Designing a minibinder for LSM1A

A phenylalanine, one of an adjacent pair in a helix near the N-terminus, is the most distinctive residue of this site on the seed plant Sm-like protein LSM1A. The site also includes largely hydrophobic strands and several acidic loop residues.

The target sequence is: MSWAAPDDIFFSTSLAAYLDKKLLVLLRDGRKLMGLLRSFDQFANAVLEEAYERVIVGDLYCDIPLGLYIIRGENVVLIGELDVEKEELPAHMVQVPEAEIKRAQKAEKEEMLLKGTMRKRMEFLDLD

The starting binder, 64 residues long, is: EVRVYEKNGRLYVAARIGGYNLLLKSYSEKDKPYLEKIKRAKSEEEARELLKKLLKEKFGLEVN

Here is the predicted structure of the unmutated complex.
């Protein structure tokens, strides 16, 4: 493995260890994606199969199917491979349809803006 | 278990923690001193606790 190239090449060569693994991917816009890593390129663009977005608002959640999804490497903040195959939510979480979770998400965001407060997790995504 | 790499002035965090094998690619400039604190941790236990705090506060990931 060569270190002669920029950070994107270092990151992309590290993706080889994740091939065919189920990943959690956090994007710069705050979305959490799940899926099987099938390919990547030298710019760390990645293809996930059986991908879905997990949206959580309070006790509500929805896994929104995306199918085959292409991730731009520039949007990736964190990648995590699960050592335990099964990921389970706490028993009190309530699954709702996509329309309901999107409405709840929008309402939560509007409430935070009315209070003049940005959500703490978005502060980390404010990159230079 | 918790490793912080530096390459071309950028920090990367690789860790096996709480059932994850994770790699942190991006961070805000104001969080860089915190990552350096993880890098300079005096023990694995200290590095692990610092990383757990980062994951919870910035990513909403609670790990053991």
């Amino acid at each position: 493995m060569s270190w002669a190239a920029p950070d994107d090449i270092f990151f992309s060569t590290s993706l080889a260890a994740y091939l065919d693994k189920k990943l959690l991917v956090l994007l710069r816009d705050g979305r959490k994606l799940m899926g099987l890593l099938r390919s990547f390129d030298q710019f760390a663009n990645a293809v996930l199969e059986e991908a879905y977005e997990r949206v959580i608002v309070g006790d509500l959640y929805c896994d929104i199917p995306l199918g085959l999804y292409i991730i731009r490497g520039e949007n990736v903040v964190l990648i995590g491979e699960l050592d335990v195959e099964k990921e389970e939510l706490p028993a009190h979480m309530v699954q709702v349809p996509e329309a309901e979770i999107k409405r709840a998400q929008k309402a939560e965001k509007e409430e935070m803006l009315l209070k003049g407060t940005m959500r703490k997790r978005m502060e980390f995504l404010d990159l230079d | 278990e918790v490793r912080v790499y530096e390459k071309n002035g950028r920090l990367y965090v690789a860790a096996r923690i709480g059932g994850y094998n994770l790699l942190l690619k991006s961070y805000s400039e104001k969080d860089k001193p915190y990552l350096e604190k993880i890098k300079r941790a005096k023990s694995e236990e200290e590095a692990r606790e610092l990383l757990k705090k980062l994951l919870k506060e910035k990513f909403g990931l609670e790990v053991n």

Nothing here is measured in a lab: every structure and every effect on binding is a computed prediction. Each variant is built from and compared with the current lead, the best design so far. At first that is the starting binder, which cannot be placed reliably on the target.

Suppose R10K/N21R is introduced into the binder's second and third strands. What happens to binding? Probably little change at all. Neither design has a trustworthy position, so contacts cannot explain the result.

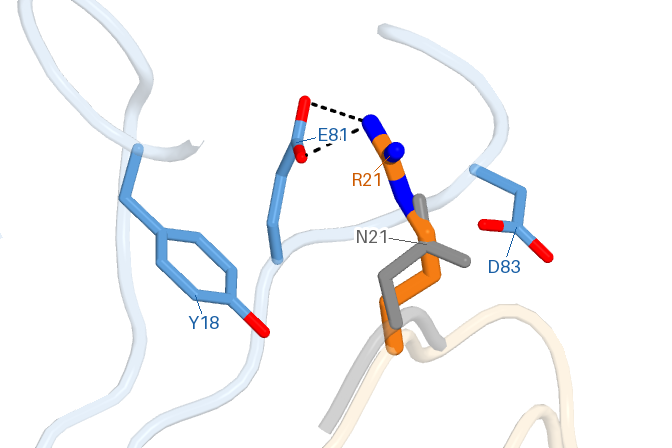
N21R is shown with target Y18, E81 and D83, with the old side chain gray, the new one orange and target residues blue. Throughout, dashed lines are the polar contacts of just the one model drawn; the description keeps to bonds found in a majority of the models.

Would R16H/L54E, in the second strand and second helix, hurt how the binder sticks? Yes, it is predicted to hurt. There are no dependable contacts to consult, though replacing leucine with a charged residue might unsettle the binder's own fold.

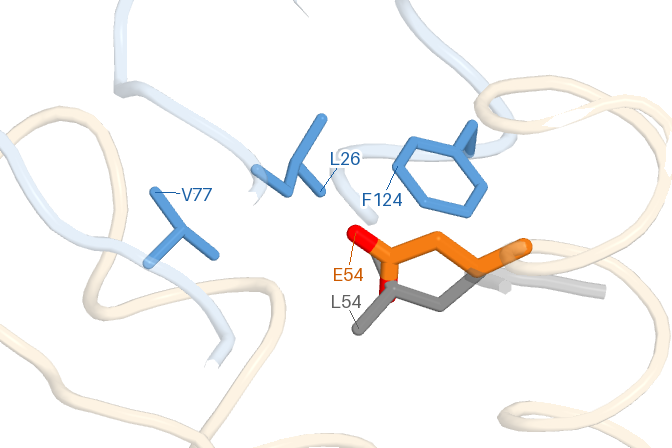
L54E is shown with target L26, V77 and F124, with the earlier binder overlaid on the variant.

Does S26M/K30Y, in a loop and the first helix, disrupt association with the target? No, predicted association is about the same. These more hydrophobic side chains leave the binder's placement unresolved.

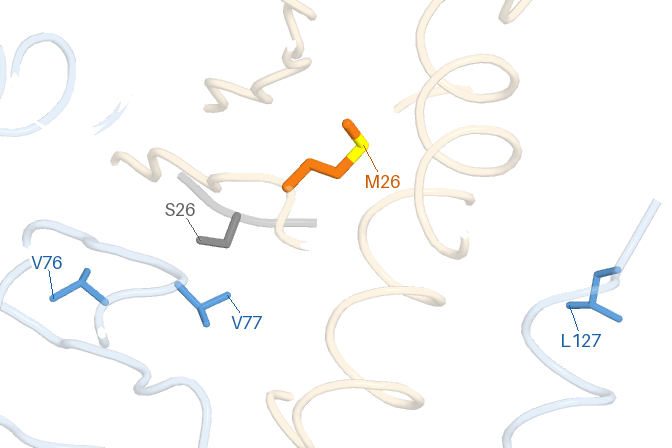
S26M is shown with target V76, V77 and L127.

Suppose the binder receives Y20E/L54I, in its third strand and second helix. What becomes of binding? It probably weakens. Without a reliable interface, the loss cannot be traced to either change.

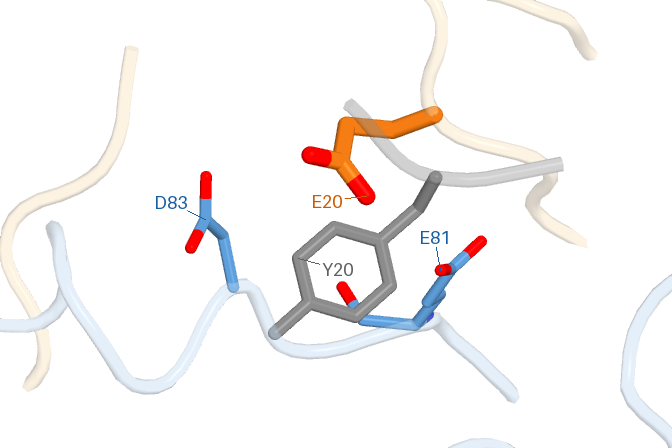
Y20E is shown with target E81 and D83, with the earlier binder overlaid on the variant.

Would Y20E/K30H, pairing that glutamate with a change in the first helix, hurt binding? Yes, it is expected to. Placement is still uncertain, but two poorer variants now share Y20E, which suggests that glutamate is a poor substitute for this tyrosine.

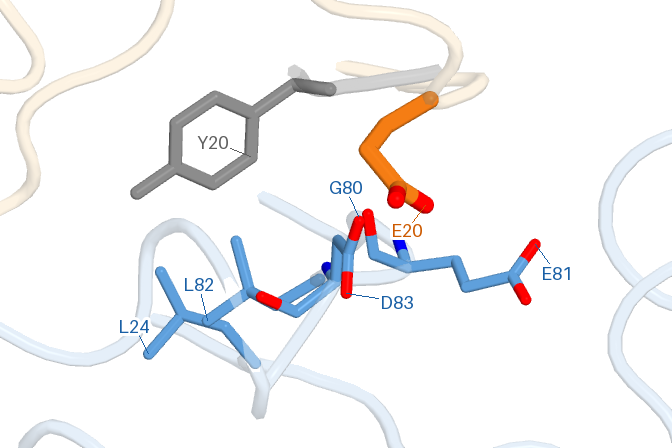
Y20E is shown with target L24, G80, E81, L82 and D83.

Does L24S/E29Q, in the binder's third strand and first helix, disrupt association? No, computed association is essentially unaffected. With no settled interface to disturb, this says little about either position, and the starting binder remains the current lead.

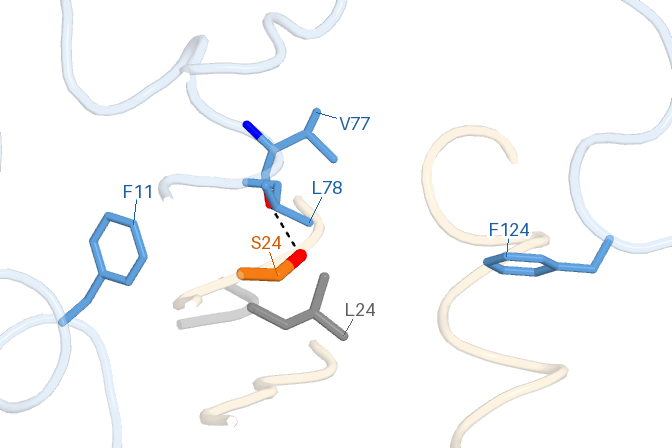
Binder L24S is shown with target F11, V77, L78 and F124.

Suppose F59Y/G60D is introduced where the second helix runs into a loop. What happens to binding? It is predicted to improve greatly, and this variant becomes the current lead. The binder now has a well-defined position. Its Y59 rests against target L26 and V77, and both Y59 and D60 hydrogen bond through their backbones to target K32. Tyrosine may suit the rim of a hydrophobic patch, while replacing glycine may steady the loop, but their contributions cannot be separated.

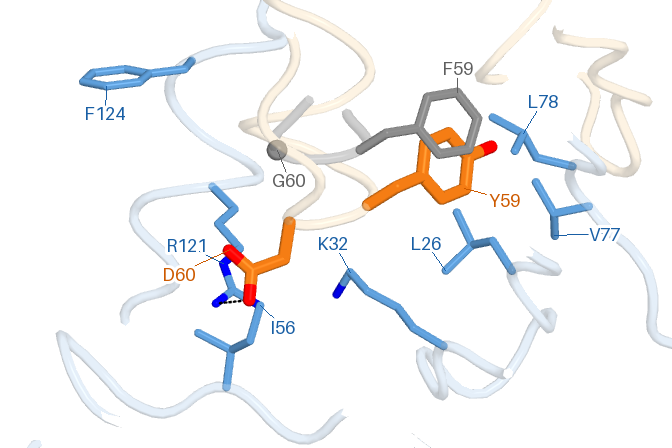
F59Y/G60D is shown with target L26, K32, V77 and L78.

In the binder's first strand, K7 lies against target F10, while Y5 has no consistent partner on the target; neither does K52 in the second helix. Would Y5I/K7R/K52R hurt binding? No, it is predicted to help, and all three changes join the current lead. Binder I5 now meets F10 alongside R7, while R52 makes no lasting contact. A branched hydrocarbon and a flat guanidinium group plausibly cover the aromatic ring better, though no single change can claim the gain.

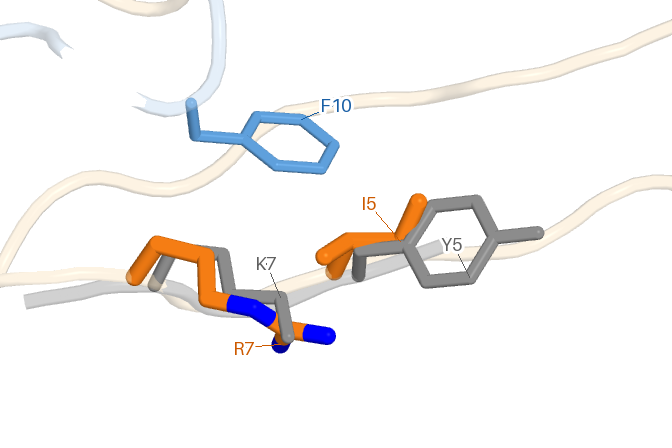
Y5I/K7R is shown with target F10.

Binder V13 and A14, in the second strand, do not regularly touch the target. Does V13I/A14R disrupt association? No, modelled association hardly changes, and the current lead stays. Binder R14 just grazes target S14. Elsewhere, binder L61 gains contact with target L78, while binder K25 loses its salt bridge to target D8, so gain and loss may cancel.

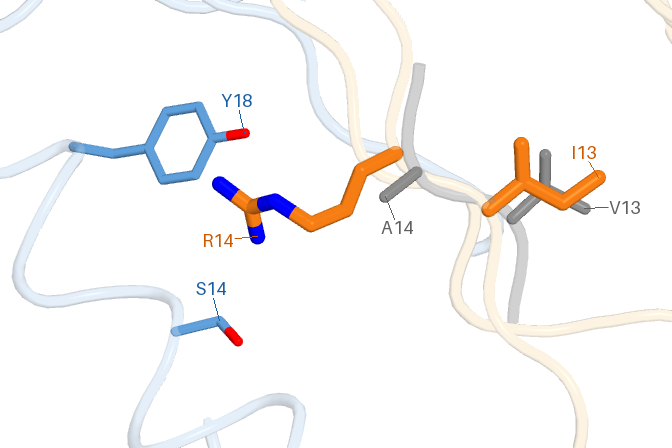
V13I/A14R is shown with target S14 and Y18.

Binder R7 leans on target F10, and L50 in the second helix has no stable target contact. Suppose R7K/L50I is introduced. How does binding respond? It probably weakens. The restored K7 still reaches F10 and I50 gains no partner, so the contacts offer no clear explanation. Arginine may suit the ring better, or beta-branched isoleucine may fit the helix less well.

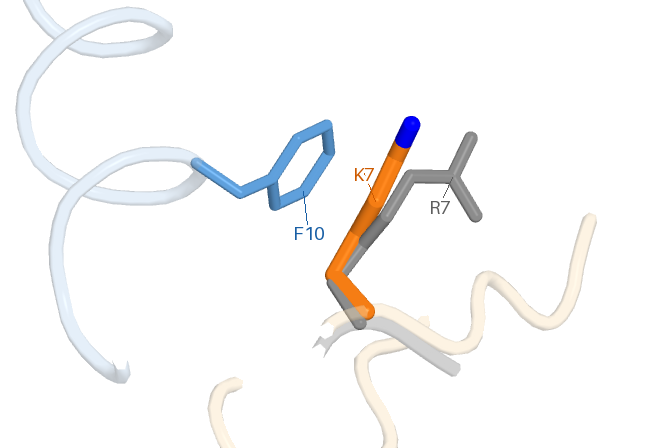
R7K is shown with target F10.

In the third strand, binder L22 and L24 both press against target L78. Would L22Q/L24V hurt how the binder sticks? Yes, it is predicted to hurt badly, and the binder can no longer be placed with confidence. Making one leucine polar and shortening the other probably strips away the hydrophobic cover over L78.

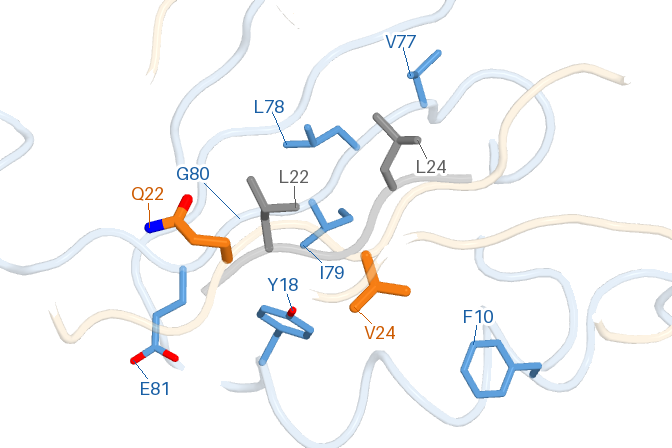
L22Q/L24V is overlaid on the earlier complex, with target V77, L78, I79 and G80.

Binder Y20 nestles against target L24, G80 and L82. Next along the third strand, the backbone of N21 hydrogen bonds to target Y18 and to the backbone of target E81, while the binder's terminal N64 has no regular partner. Does Y20E/N21D/N64K disrupt association? Yes, predicted association is severely disrupted, leaving no reliable placement. The likely cause is losing the ring while bringing negative charges near target E81 and D83, which agrees with both earlier Y20E variants.

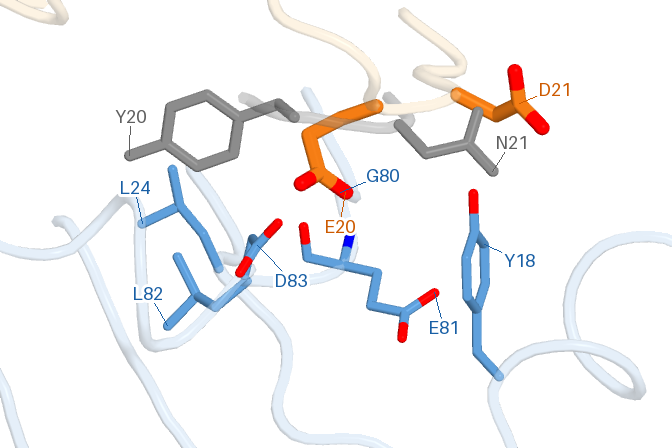
Y20E/N21D is shown with target Y18, L24, G80, E81, L82 and D83.

Binder K25, in the third strand, forms a salt bridge with target D8, lies against F11, and hydrogen bonds to the backbones of G73 and V77. Binder K58, in the second helix, touches target F124. Suppose K25I/K58A is introduced. What happens to binding? It is predicted to weaken. I25 keeps the V77 backbone bond and contacts target P6, F11, V76 and V77, but the D8 and G73 links vanish, and A58 loses F124. The binder shifts: its N8, R10 and Y12 pick up target D7, A5 and P6, while its I5 leaves F10 and its Y12 and L23 leave F11. A long, positive side chain at position 25 may help hold the alignment.

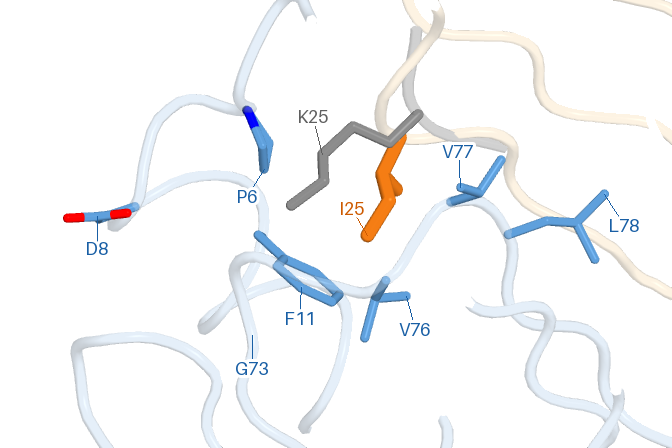
K25I is shown with target P6, D8, F11, G73, V76 and V77.

Binder G19, in a loop, skims target E81, L82, D83 and K86, and binder L55, in the second helix, brushes target L78. Would G19D/L55I hurt binding? Yes, a large loss is predicted. D19 only lightly meets E81, D83 and K86, and I55 sits more closely against L78, so the contacts alone hardly explain the drop. Aspartate may be repelled by the two acidic residues, or the turn may need glycine's flexibility; a cost from I55 is also possible.

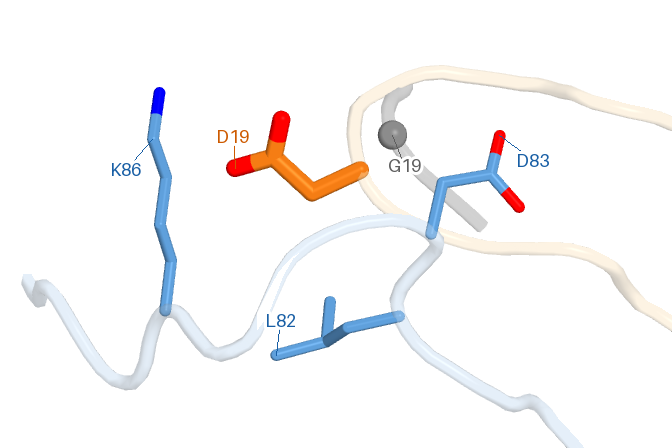
G19D is shown with target L82, D83 and K86.

Binder Y27, in a loop, lies against target R28, E74, V76 and V77, hydrogen bonding to the backbones of E74 and V76. Binder Y20 covers target L24, G80 and L82, and K53 in the second helix just reaches target D128. Does Y20D/Y27L/K53N disrupt association? Yes, computed association falls sharply, and the binder's position becomes uncertain. Leucine lacks tyrosine's ring and hydroxyl, but another acid at position 20 could account for much of the damage.

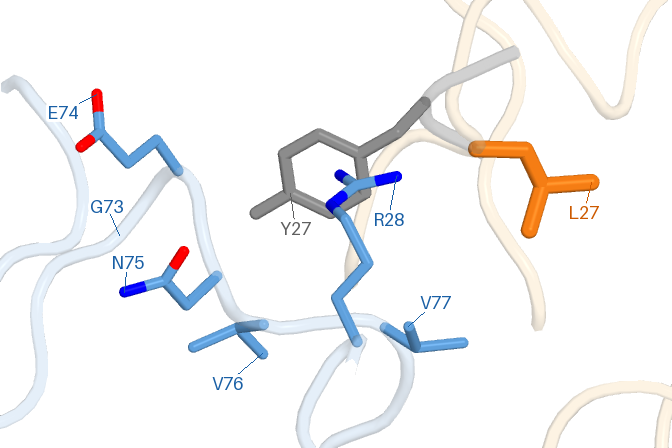
Y27L is shown with target R28, E74, V76 and V77.

In the current lead, K25 still engages target D8, F11, G73 and V77, and K58 touches target F124. Suppose K25R/K58Q is introduced. What happens to binding? It is predicted to improve, and both changes are kept. R25 retains all of lysine's contacts and adds a hydrogen bond to the backbone of target V76. Meanwhile, binder Y27 gives up its own V76 bond and its packing against E74 and V76, and Q58 leaves F124. Arginine probably helps by keeping the charge while offering more hydrogen bond donors, although Q58 may contribute. Since both this variant and K25I/K58A lose F124, that contact appears dispensable.

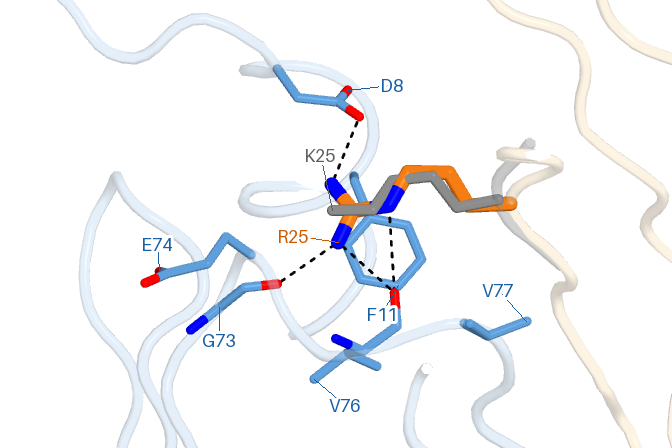
K25R is shown with target D8, F11, G73, V76 and V77.

This last variant is the best overall, with predicted binding far better than at the start. It carries Y5I/K7R/K25R/K52R/K58Q/F59Y/G60D, and its sequence is: EVRVIERNGRLYVAARIGGYNLLLRSYSEKDKPYLEKIKRAKSEEEARELLRKLLKEQYDLEVN

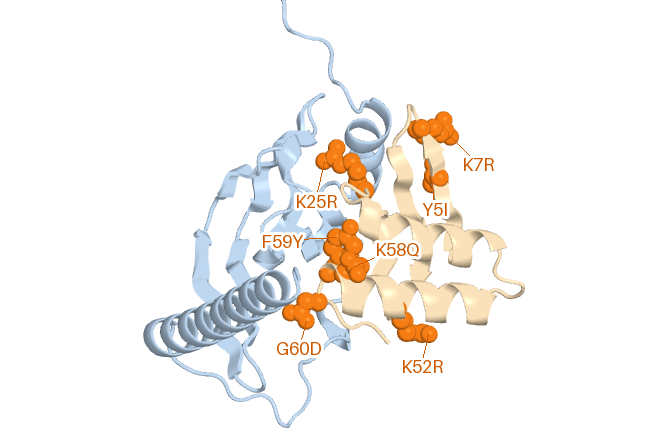
The final complex has the target in pale blue and the binder in pale orange, with side chains that differ from the start as orange spheres.

The predictions favor a binder whose third strand pairs with the target's, joining the backbones of binder N21, L23 and R25 to target E81, I79 and V77. Along that strand they favor an aromatic ring at position 20 against target L24, G80 and L82, leucines at binder positions 22 and 24 over target L78, and a long, positive side chain at 25 that reaches target D8 across F11.

Around the target's phenylalanine pair, the favored design places I5 and R7 against F10 and Y12 against both rings, with binder R10 forming salt bridges to target D7 and D8. Binder Y59 covers target L26 and V77, binder D60 and L61 meet target K32, and binder Y27 rests on target R28 and V77.

Because changes come in groups, the role of each is inferred. Still, the predictions argue against acidic residues at binder positions 19 to 21, near target E81 and D83, against trading the leucine pair at 22 and 24 for polar or smaller residues, and against removing the positive charge at 25.